Redesigning a minibinder for a Fluviicoccus thioesterase domain

The target is a thioesterase domain-containing protein from Fluviicoccus.

Target sequence: MQMMTALKPDVEKSSSLIERSGLKVLELRRGYVKCLMPLEANSCHEGIMPTGALFMLVEASGRAIFLSSFNTSRFQVFLKHTELKMEQAAESEVTLEVQLKETVISQVTTKVDITGRADYVLEGVLRDEDDGVVARFQAGYLVTPARQ

Starting minibinder: DDEREDRYDEAMRAVSDVVDLLSGESTPPDADFDFRIRRIDDDEFEIVFTDDQNYIIVIRRDDGPTISVYFNPYPDD

The predicted pose of the binder on its target:
């Protein structure tokens, strides 16, 4: 069983870009992640978070939930596609909750073991500090056996 | 490996810059890594890496408020 507290730094310090953003993993457990993108290091004109920072929040959250949900000694993941639909300007820090149902994790695991690949989709809603929706995303992933 | 991880980091930086450009939050792309950002039209860019011409990222603005990013949509192994 992986220690979830050890996975948070793996996400938060995964690259110099993510680390400079100040992105935080607030909660991380099997099938669930909640991440936060702070405004301070990521604001542009007039105190609005740029869309690129929202994309980084989505990308990091997807990596985090994979780490918490799959055995990385057996499986690896590739991001195939992200669709990000902007709803309103983000004038505060932004949070994102992402979930993977246990049935999806099991089905993906089984299909990779049988056929060598499986896909899954993540969806989520990016919310400001007042729980207002600033954006929505959908992302497709490909899982394969880990390289040895 | 370290080289693959570095390329991913630069790709994500380039994607973030292109997404900002398409959203009207313009910042000139910073090209400290060996890649080329190619504008296909007003709403679409490609990022092509010099050392791996088969690794392409497509960034497209769809339906105004939607931005789509495709990672290596034409993969060859």
């Amino acid at each position: 069983m992986q220690m979830m507290t050890a996975l948070k730094p793996d996400v938060e310090k995964s690259s110099s870009l993510i680390e400079r953003s100040g992105l935080k993993v607030l909660e991380l457990r099997r099938g669930y992640v909640k991440c936060l993108m702070p405004l301070e290091a990521n604001s542009c004109h007039e105190g609005i978070m740029p869309t690129g920072a929202l994309f980084m929040l989505v990308e990091a959250s997807g990596r985090a939930i994979f780490l918490s949900s799959f055995n990385t000694s057996r499986f690896q993941v590739f991001l195939k596609h992200t669709e990000l639909k902007m709803e309103q300007a983000a004038e505060s820090e932004v949070t994102l909750e992402v979930q993977l149902k246990e049935t999806v994790i099991s089905q993906v695991t089984t299909k990779v073991d049988i056929t060598g690949r499986a896909d899954y989709v993540l969806e989520g809603v990016l919310r400001d500090e007042d729980d207002g929706v600033v954006a929505r995303f959908q992302a497709g992933y490909l899982v394969t056996p880990a390289r040895q | 490996d370290d080289e693959r991880e570095d390329r991913y980091d630069e790709a994500m930086r380039a994607v973030s810059d292109v997404v900002d450009l398409l959203s009207g939050e313009s910042t000139p792309p910073d090209a400290d890594f060996d890649f080329r950002i190619r504008r296909i039209d007003d709403d679409e860019f490609e990022i092509v890496f010099t050392d791996d011409q088969n690794y392409i990222i497509v960034i497209r603005r769809d339906d105004g408020p939607t931005i789509s990013v495709y990672f290596n949509p034409y993969p060859d192994d």

All structures and binding effects described here, however plausible, come from computation and have not been measured.

What does Y70A+F71L do to the starting binder? It is predicted to weaken binding sharply. Both residues sit in the binder's fourth strand, where Y70 rests against the target's H81, while F71 lies on the target's L79 and K80 and pairs with the K80 backbone. The variant has no reliable placement, perhaps because losing both aromatic rings removes too much contact surface.

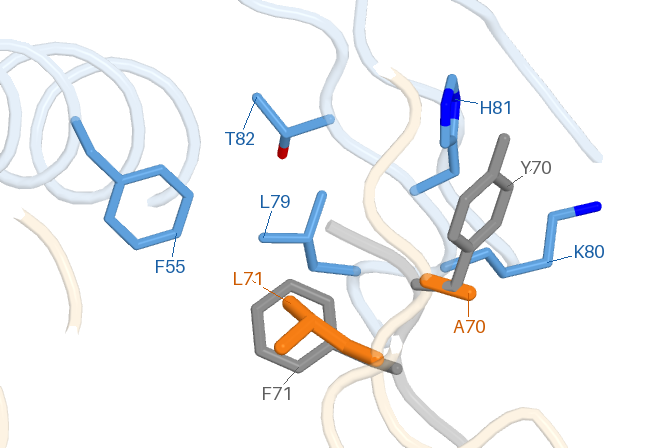
Y70A+F71L laid onto the earlier pose near target F55, L79, K80 and H81, with old side chains gray, new ones orange and target residues blue. Here and below, any dashes link polar atoms that lie close in one sampled model; a bond that most other predictions lack is treated as absent in the text.

How does I67L+F71H fare? It is computed to be strongly unfavorable. Binder I67, in the same strand, shares backbone hydrogen bonding with the target's L84. Leucine favors strands less than isoleucine does, and histidine is more polar than phenylalanine, so either change could explain why the complex becomes uncertain.

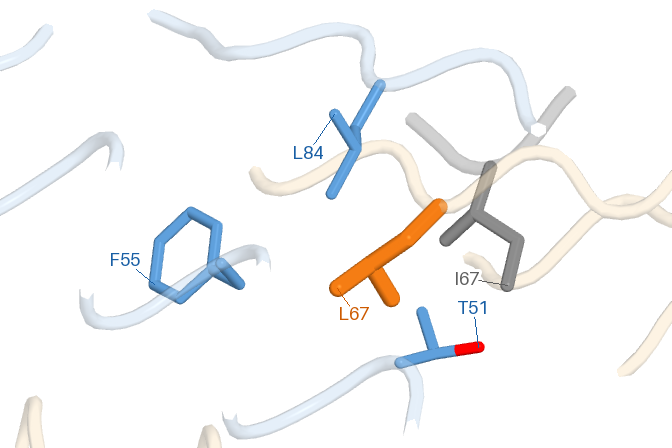
I67L beside target T51, F55 and L84.

What about R4M+V19A, in the binder's first helix? This variant is predicted to weaken binding. R4 only grazes the target's F78, and methionine finds no lasting partner. V19 covers the target's T51 and G52, whereas alanine touches T51 and F55. Binder M12 loses target F55, and binder D62 approaches the like-charged target E83. Some contacts form elsewhere, but the smaller residue at 19 may leave the helix less well seated.

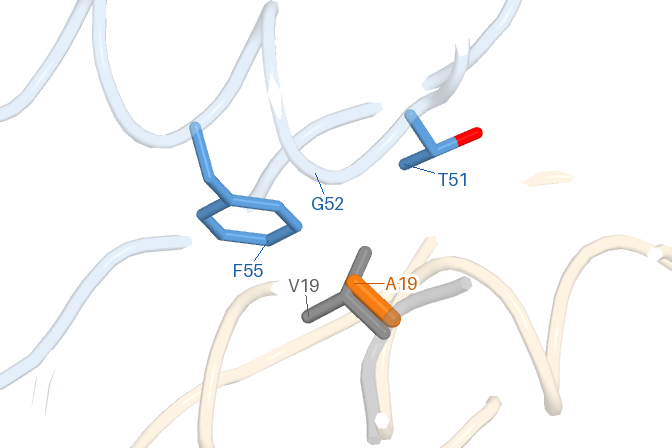
V19A with target T51, G52 and F55.

What happens with R13Y+F71A? Binding is predicted to weaken greatly. Binder R13 sits near the target's R20, so tyrosine should remove a repulsion, but alanine at 71 strips away the ring that lay on target L79 and K80. Without a trustworthy structure for the variant, the two effects cannot be separated.

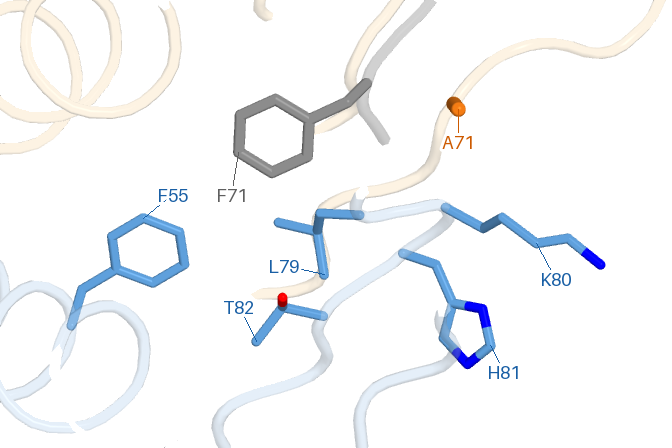
F71A near target F55, L79, K80 and H81.

And S23E+F71V? The pair is computed to be highly unfavorable, with no dependable binding geometry. S23, in the binder's first helix, hydrogen bonds to the target's T51, and a longer, charged glutamate may not fit there. Valine also shrinks binder position 71, though it suits a strand well.

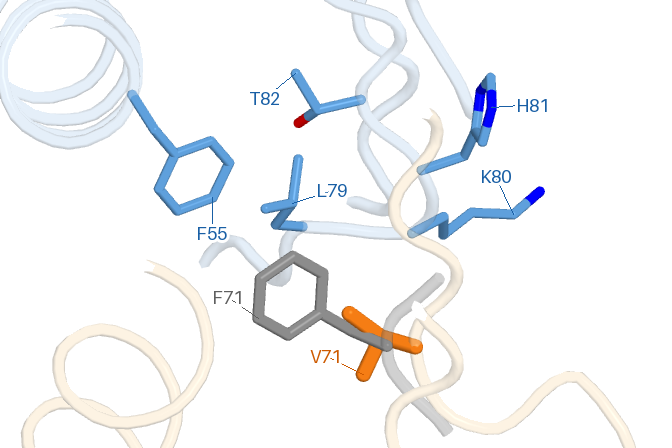
F71V alongside target F55, L79, K80 and H81.

Where does Y8Q+I67K lead? It is predicted to weaken binding severely. Y8, in the first helix, both leans on and hydrogen bonds to the target's E59, and glutamine lacks its broad ring. Lysine puts a charge where the binder's strand pairs with target L84. Either could be why the variant finds no clear position.

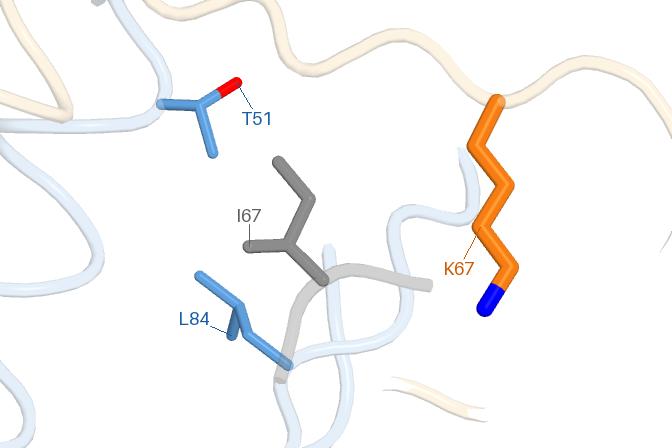
I67K laid onto the earlier pose, by target T51 and L84.

What is the effect of V19N+T66Q? It is computed to be very unfavorable, leaving the docking unresolved. Asparagine brings a polar amide where V19 fits against the target's T51 and G52, a spot that may leave it short of hydrogen bond partners. Glutamine replaces the strand-friendly T66, which touches target E83.

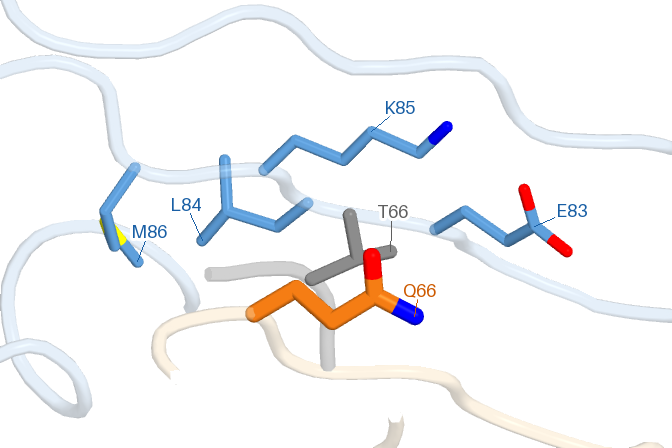
T66Q next to target E83, L84, K85 and M86.

How about T66N+V69N, both in the fourth strand? A large weakening of binding is predicted, and no convincing complex emerges. T66 meets the target's E83, while V69 presses on target F55 and pairs with the T82 backbone. Swapping both branched residues for asparagine plausibly loosens the strand and spoils a nonpolar contact.

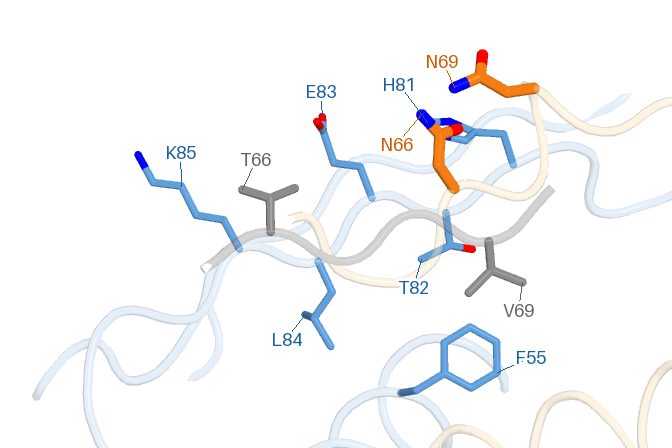
T66N+V69N laid onto the earlier pose, near target F55, T82 and E83.

What comes of S23E+P65L? This too is computed to be strongly unfavorable. P65, in the loop entering the fourth strand, touches the target's K85 and bonds to M86 through the backbone. Leucine may relax a turn that proline holds in shape, but the variant cannot be placed with confidence, and glutamate beside target T51 is again a suspect.

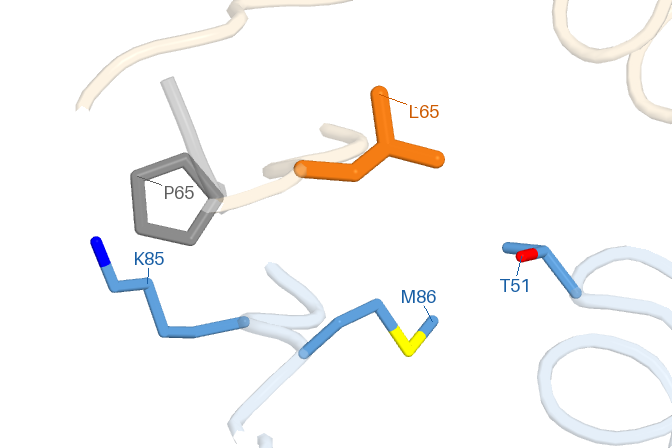
P65L among target T51, K85 and M86.

What does R4V+V19I do? It is predicted to strengthen binding. Valine at 4 gives up a marginal contact with the target's F78. Isoleucine at 19 keeps target T51 and G52 and also reaches F55, so its extra carbon is the likelier source of the gain, which comes even though binder D62 nears target E83. This variant replaces the starting design as the incumbent.

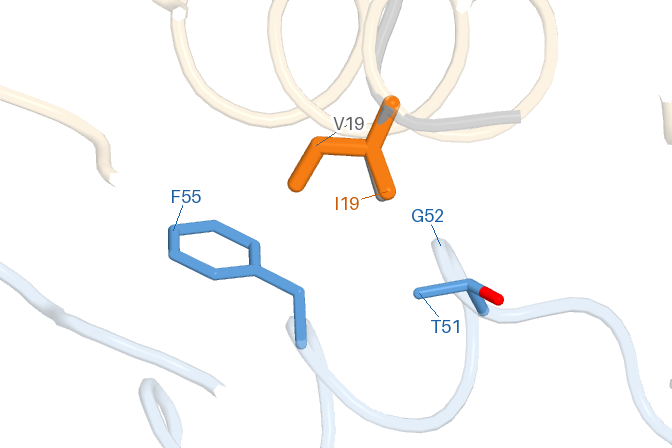
V19I against target T51, G52 and F55.

How does E25Q+S68N compare with that incumbent? It is computed to be favorable. In the loop after the binder's first helix, glutamine keeps what glutamate had, resting on the target's P50 and hydrogen bonding to T51, including its backbone. In the strand, S68 only brushed target T82 and E83, while asparagine hydrogen bonds to H81 and lies against E83. Binder D62 also leaves the vicinity of target E83. The new strand contacts and the loss of a negative charge may both help, and both changes carry forward.

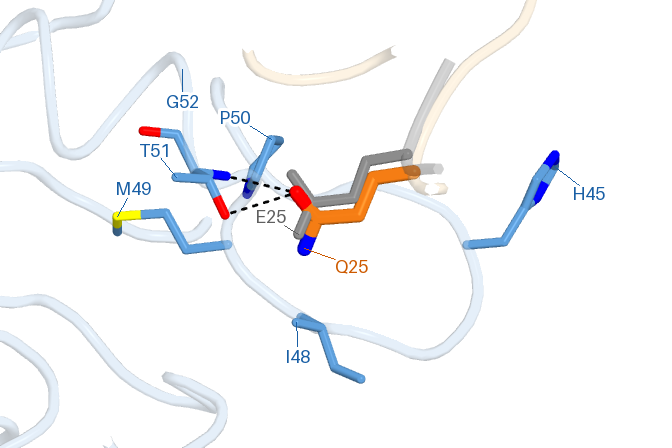
E25Q with target I48, M49, P50, T51 and G52.

What about I67L+F71A on this background? It is predicted to weaken binding drastically, with no settled arrangement of the chains. The changes alter the binder strand where it pairs with the target's L84 and K80, and alanine offers little to target L79. Each has appeared in an earlier unfavorable pair, but neither has been tested alone.

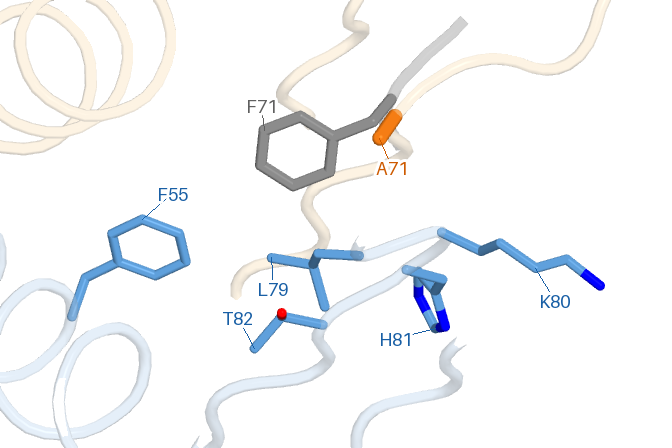
F71A facing target F55, L79, K80 and H81.

What is the result of D20N+T66L? It is computed to be about neutral, so the incumbent stays. Asparagine at helix position 20 preserves aspartate's hydrogen bonds to the backbone of target T51 and G52, suggesting that the charge is dispensable. Leucine at 66 keeps target E83 and adds K85, to no evident benefit.

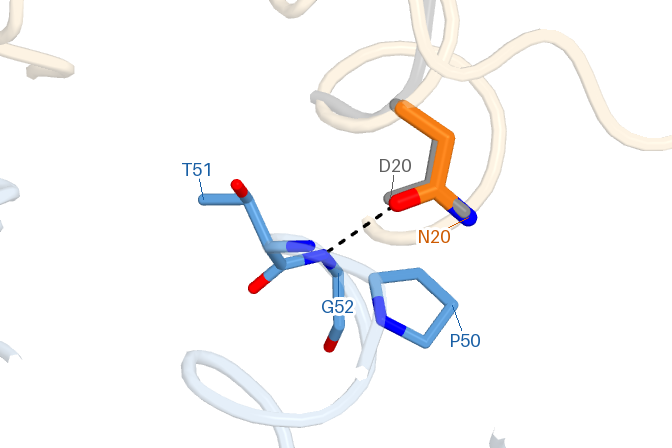
D20N by target P50, T51 and G52.

How does S16T+S23V turn out? The pair is computed to be unfavorable. Binder S16 sits on the target's G52, and threonine adds M56. At binder position 23, valine skims target T51 just as serine now does. These contacts do not explain the decline, although both new residues branch at the beta carbon, which helices tend to dislike.

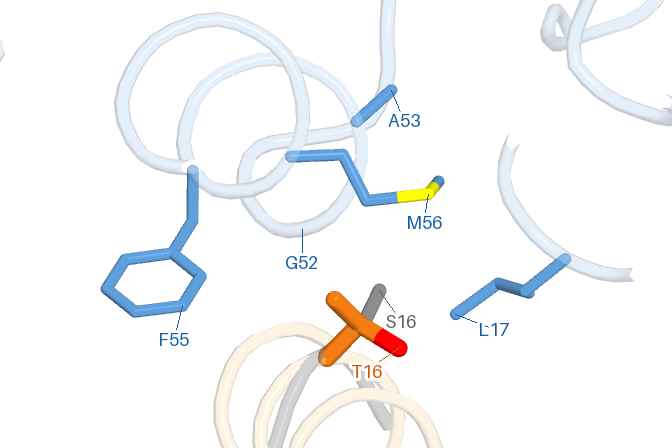
S16T near target L17, G52, F55 and M56.

And S16D+Q25S? Binding is predicted to weaken greatly, and the binder's placement becomes unclear. Aspartate puts a charge against the target's G52, where it may be costly to bury. Serine is probably too short to reproduce the hold of binder Q25 on target P50 and T51.

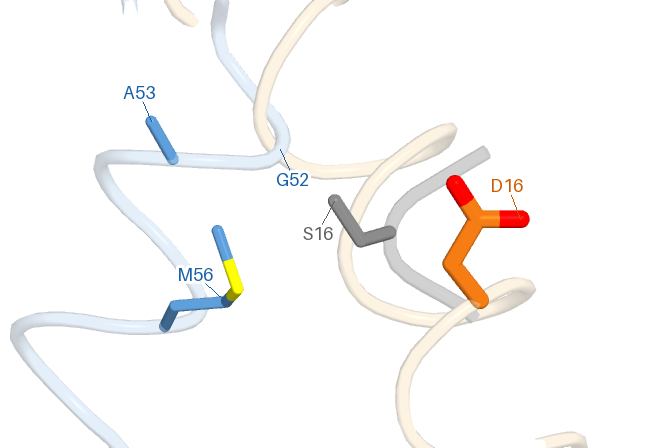
S16D laid onto the earlier pose, beside target G52, A53 and M56.

What follows from V69T+Y70F? The variant is computed to be highly unfavorable, with no credible pose. Threonine adds a hydroxyl where binder V69 meets the target's F55, and phenylalanine removes one from the ring resting on target H81. A polar group against F55 would fit the earlier result involving V69N, though neither variant isolates that position.

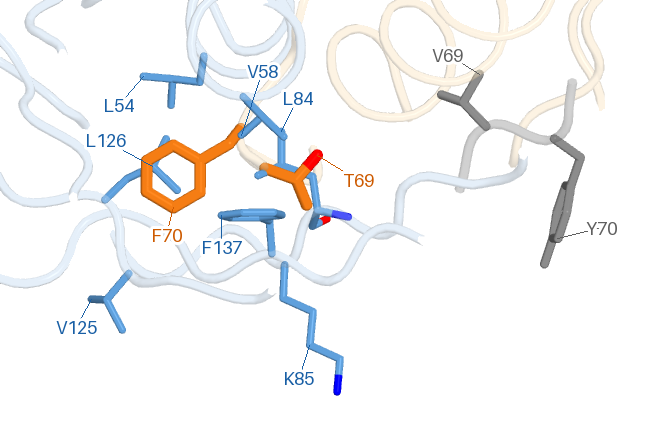
V69T+Y70F laid onto the earlier pose, with target L54, V58, L84, K85 and F137.

What does S16M+Q53G bring? It is predicted to strengthen binding. Methionine at binder position 16 keeps the target's G52 and extends to M56, while binder loop position 53 has no persistent target contact before or after. Binder E5 gains a salt bridge to target K8, and binder Y8 gains target S15 and I18, as binder D9 stops packing against S15. Threonine also reached M56, so the difference may lie in methionine's flexibility and comfort in a helix, though the glycine could contribute. This becomes the incumbent.

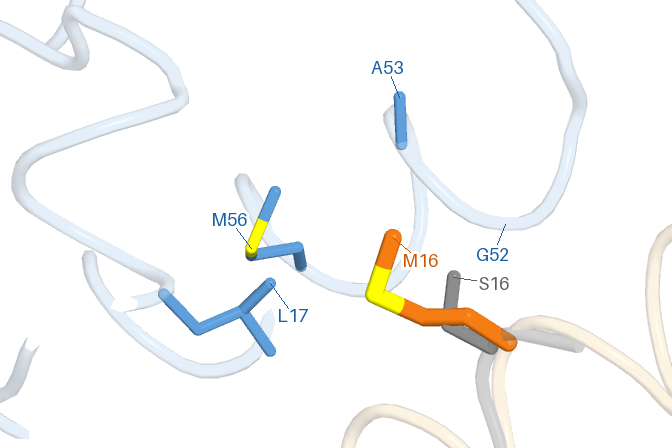
S16M with target L17, G52, A53 and M56.

How does D9E+M12L perform? It is computed to be unfavorable. In the first helix, D9 hydrogen bonds to the target's S15 and the backbone of S16 and L17, and glutamate keeps only part of that network. M12 spans target L17, F55, M56 and E59, but leucine retains just F55 and E59. Binder M16 picks up target L17, yet the E5 salt bridge disappears and binder Y8 loses target L7 and S15. Side chain length seems to matter here.

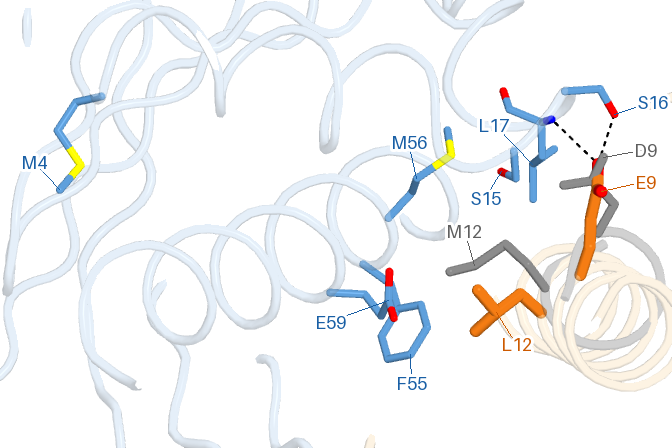
D9E+M12L near target S15, S16, L17, F55, M56 and E59.

What about S23M+F71V? Binding is predicted to be essentially unchanged, and the incumbent stays. Methionine at 23 turns a glancing contact with the target's T51 into packing against T51 and M86. Valine at 71 loses target M4 and F55 but keeps L79, K80 and the backbone pairing. Gains may offset losses, but the ring at 71 is evidently not indispensable here. That casts suspicion on the glutamate in S23E+F71V, although the background has changed since.

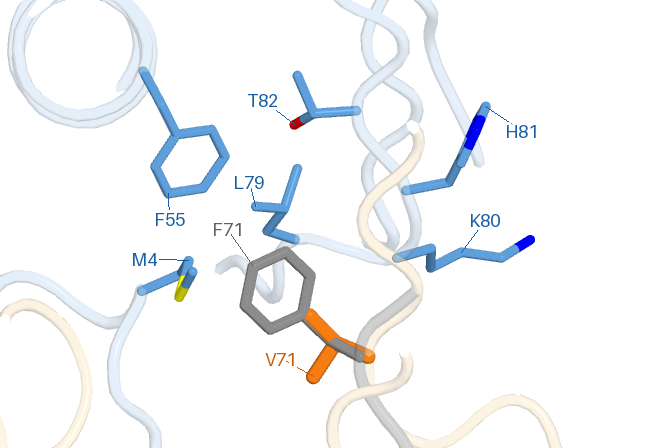
F71V with target M4, F55, L79, K80 and H81.

The best design overall carries R4V+S16M+V19I+E25Q+Q53G+S68N. It is predicted to bind much more strongly than the start, with a confidently modelled interface.

Final minibinder: DDEVEDRYDEAMRAVMDVIDLLSGQSTPPDADFDFRIRRIDDDEFEIVFTDDGNYIIVIRRDDGPTINVYFNPYPDD

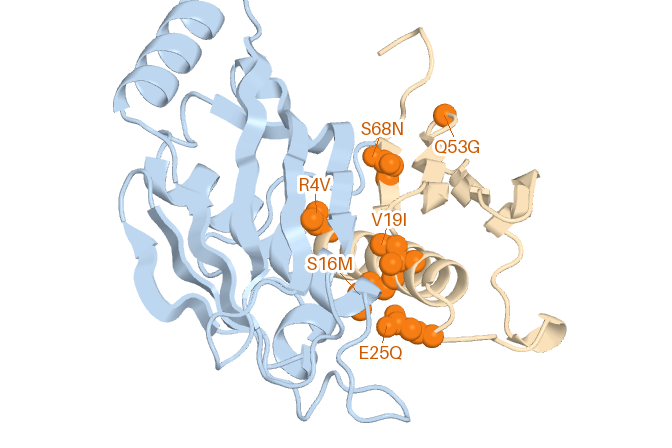
The final complex, with the target pale blue, the binder pale orange and side chains that differ from the start as orange spheres.

The predictions favor a binder that pairs a strand with the target's K80 to M86 stretch and lays a helix across G52, F55, M56 and E59. On the helix, they favor nonpolar side chains with enough reach: M12, M16 and I19. Polar contacts frame this patch, with binder Y8 bonding to target E59 and R63, D9 to the S15 to L17 segment, D20 or asparagine to the G52 backbone, and loop residue Q25 to T51. Along the strand, they favor P65 at the entry, branched nonpolar I67 and V69, and N68 and Y70 against target H81. Phenylalanine is the safest choice at 71, though valine passes alongside S23M, and position 66 accepts threonine or leucine.

Because every change came in a pair, the cautions are inferences. The predictions argue against charges at binder positions 16, 23 and 67, polar residues at 19 and 69, alanine at 19 or 71, and other changes that reduce the binder's nonpolar cover around the target's F55.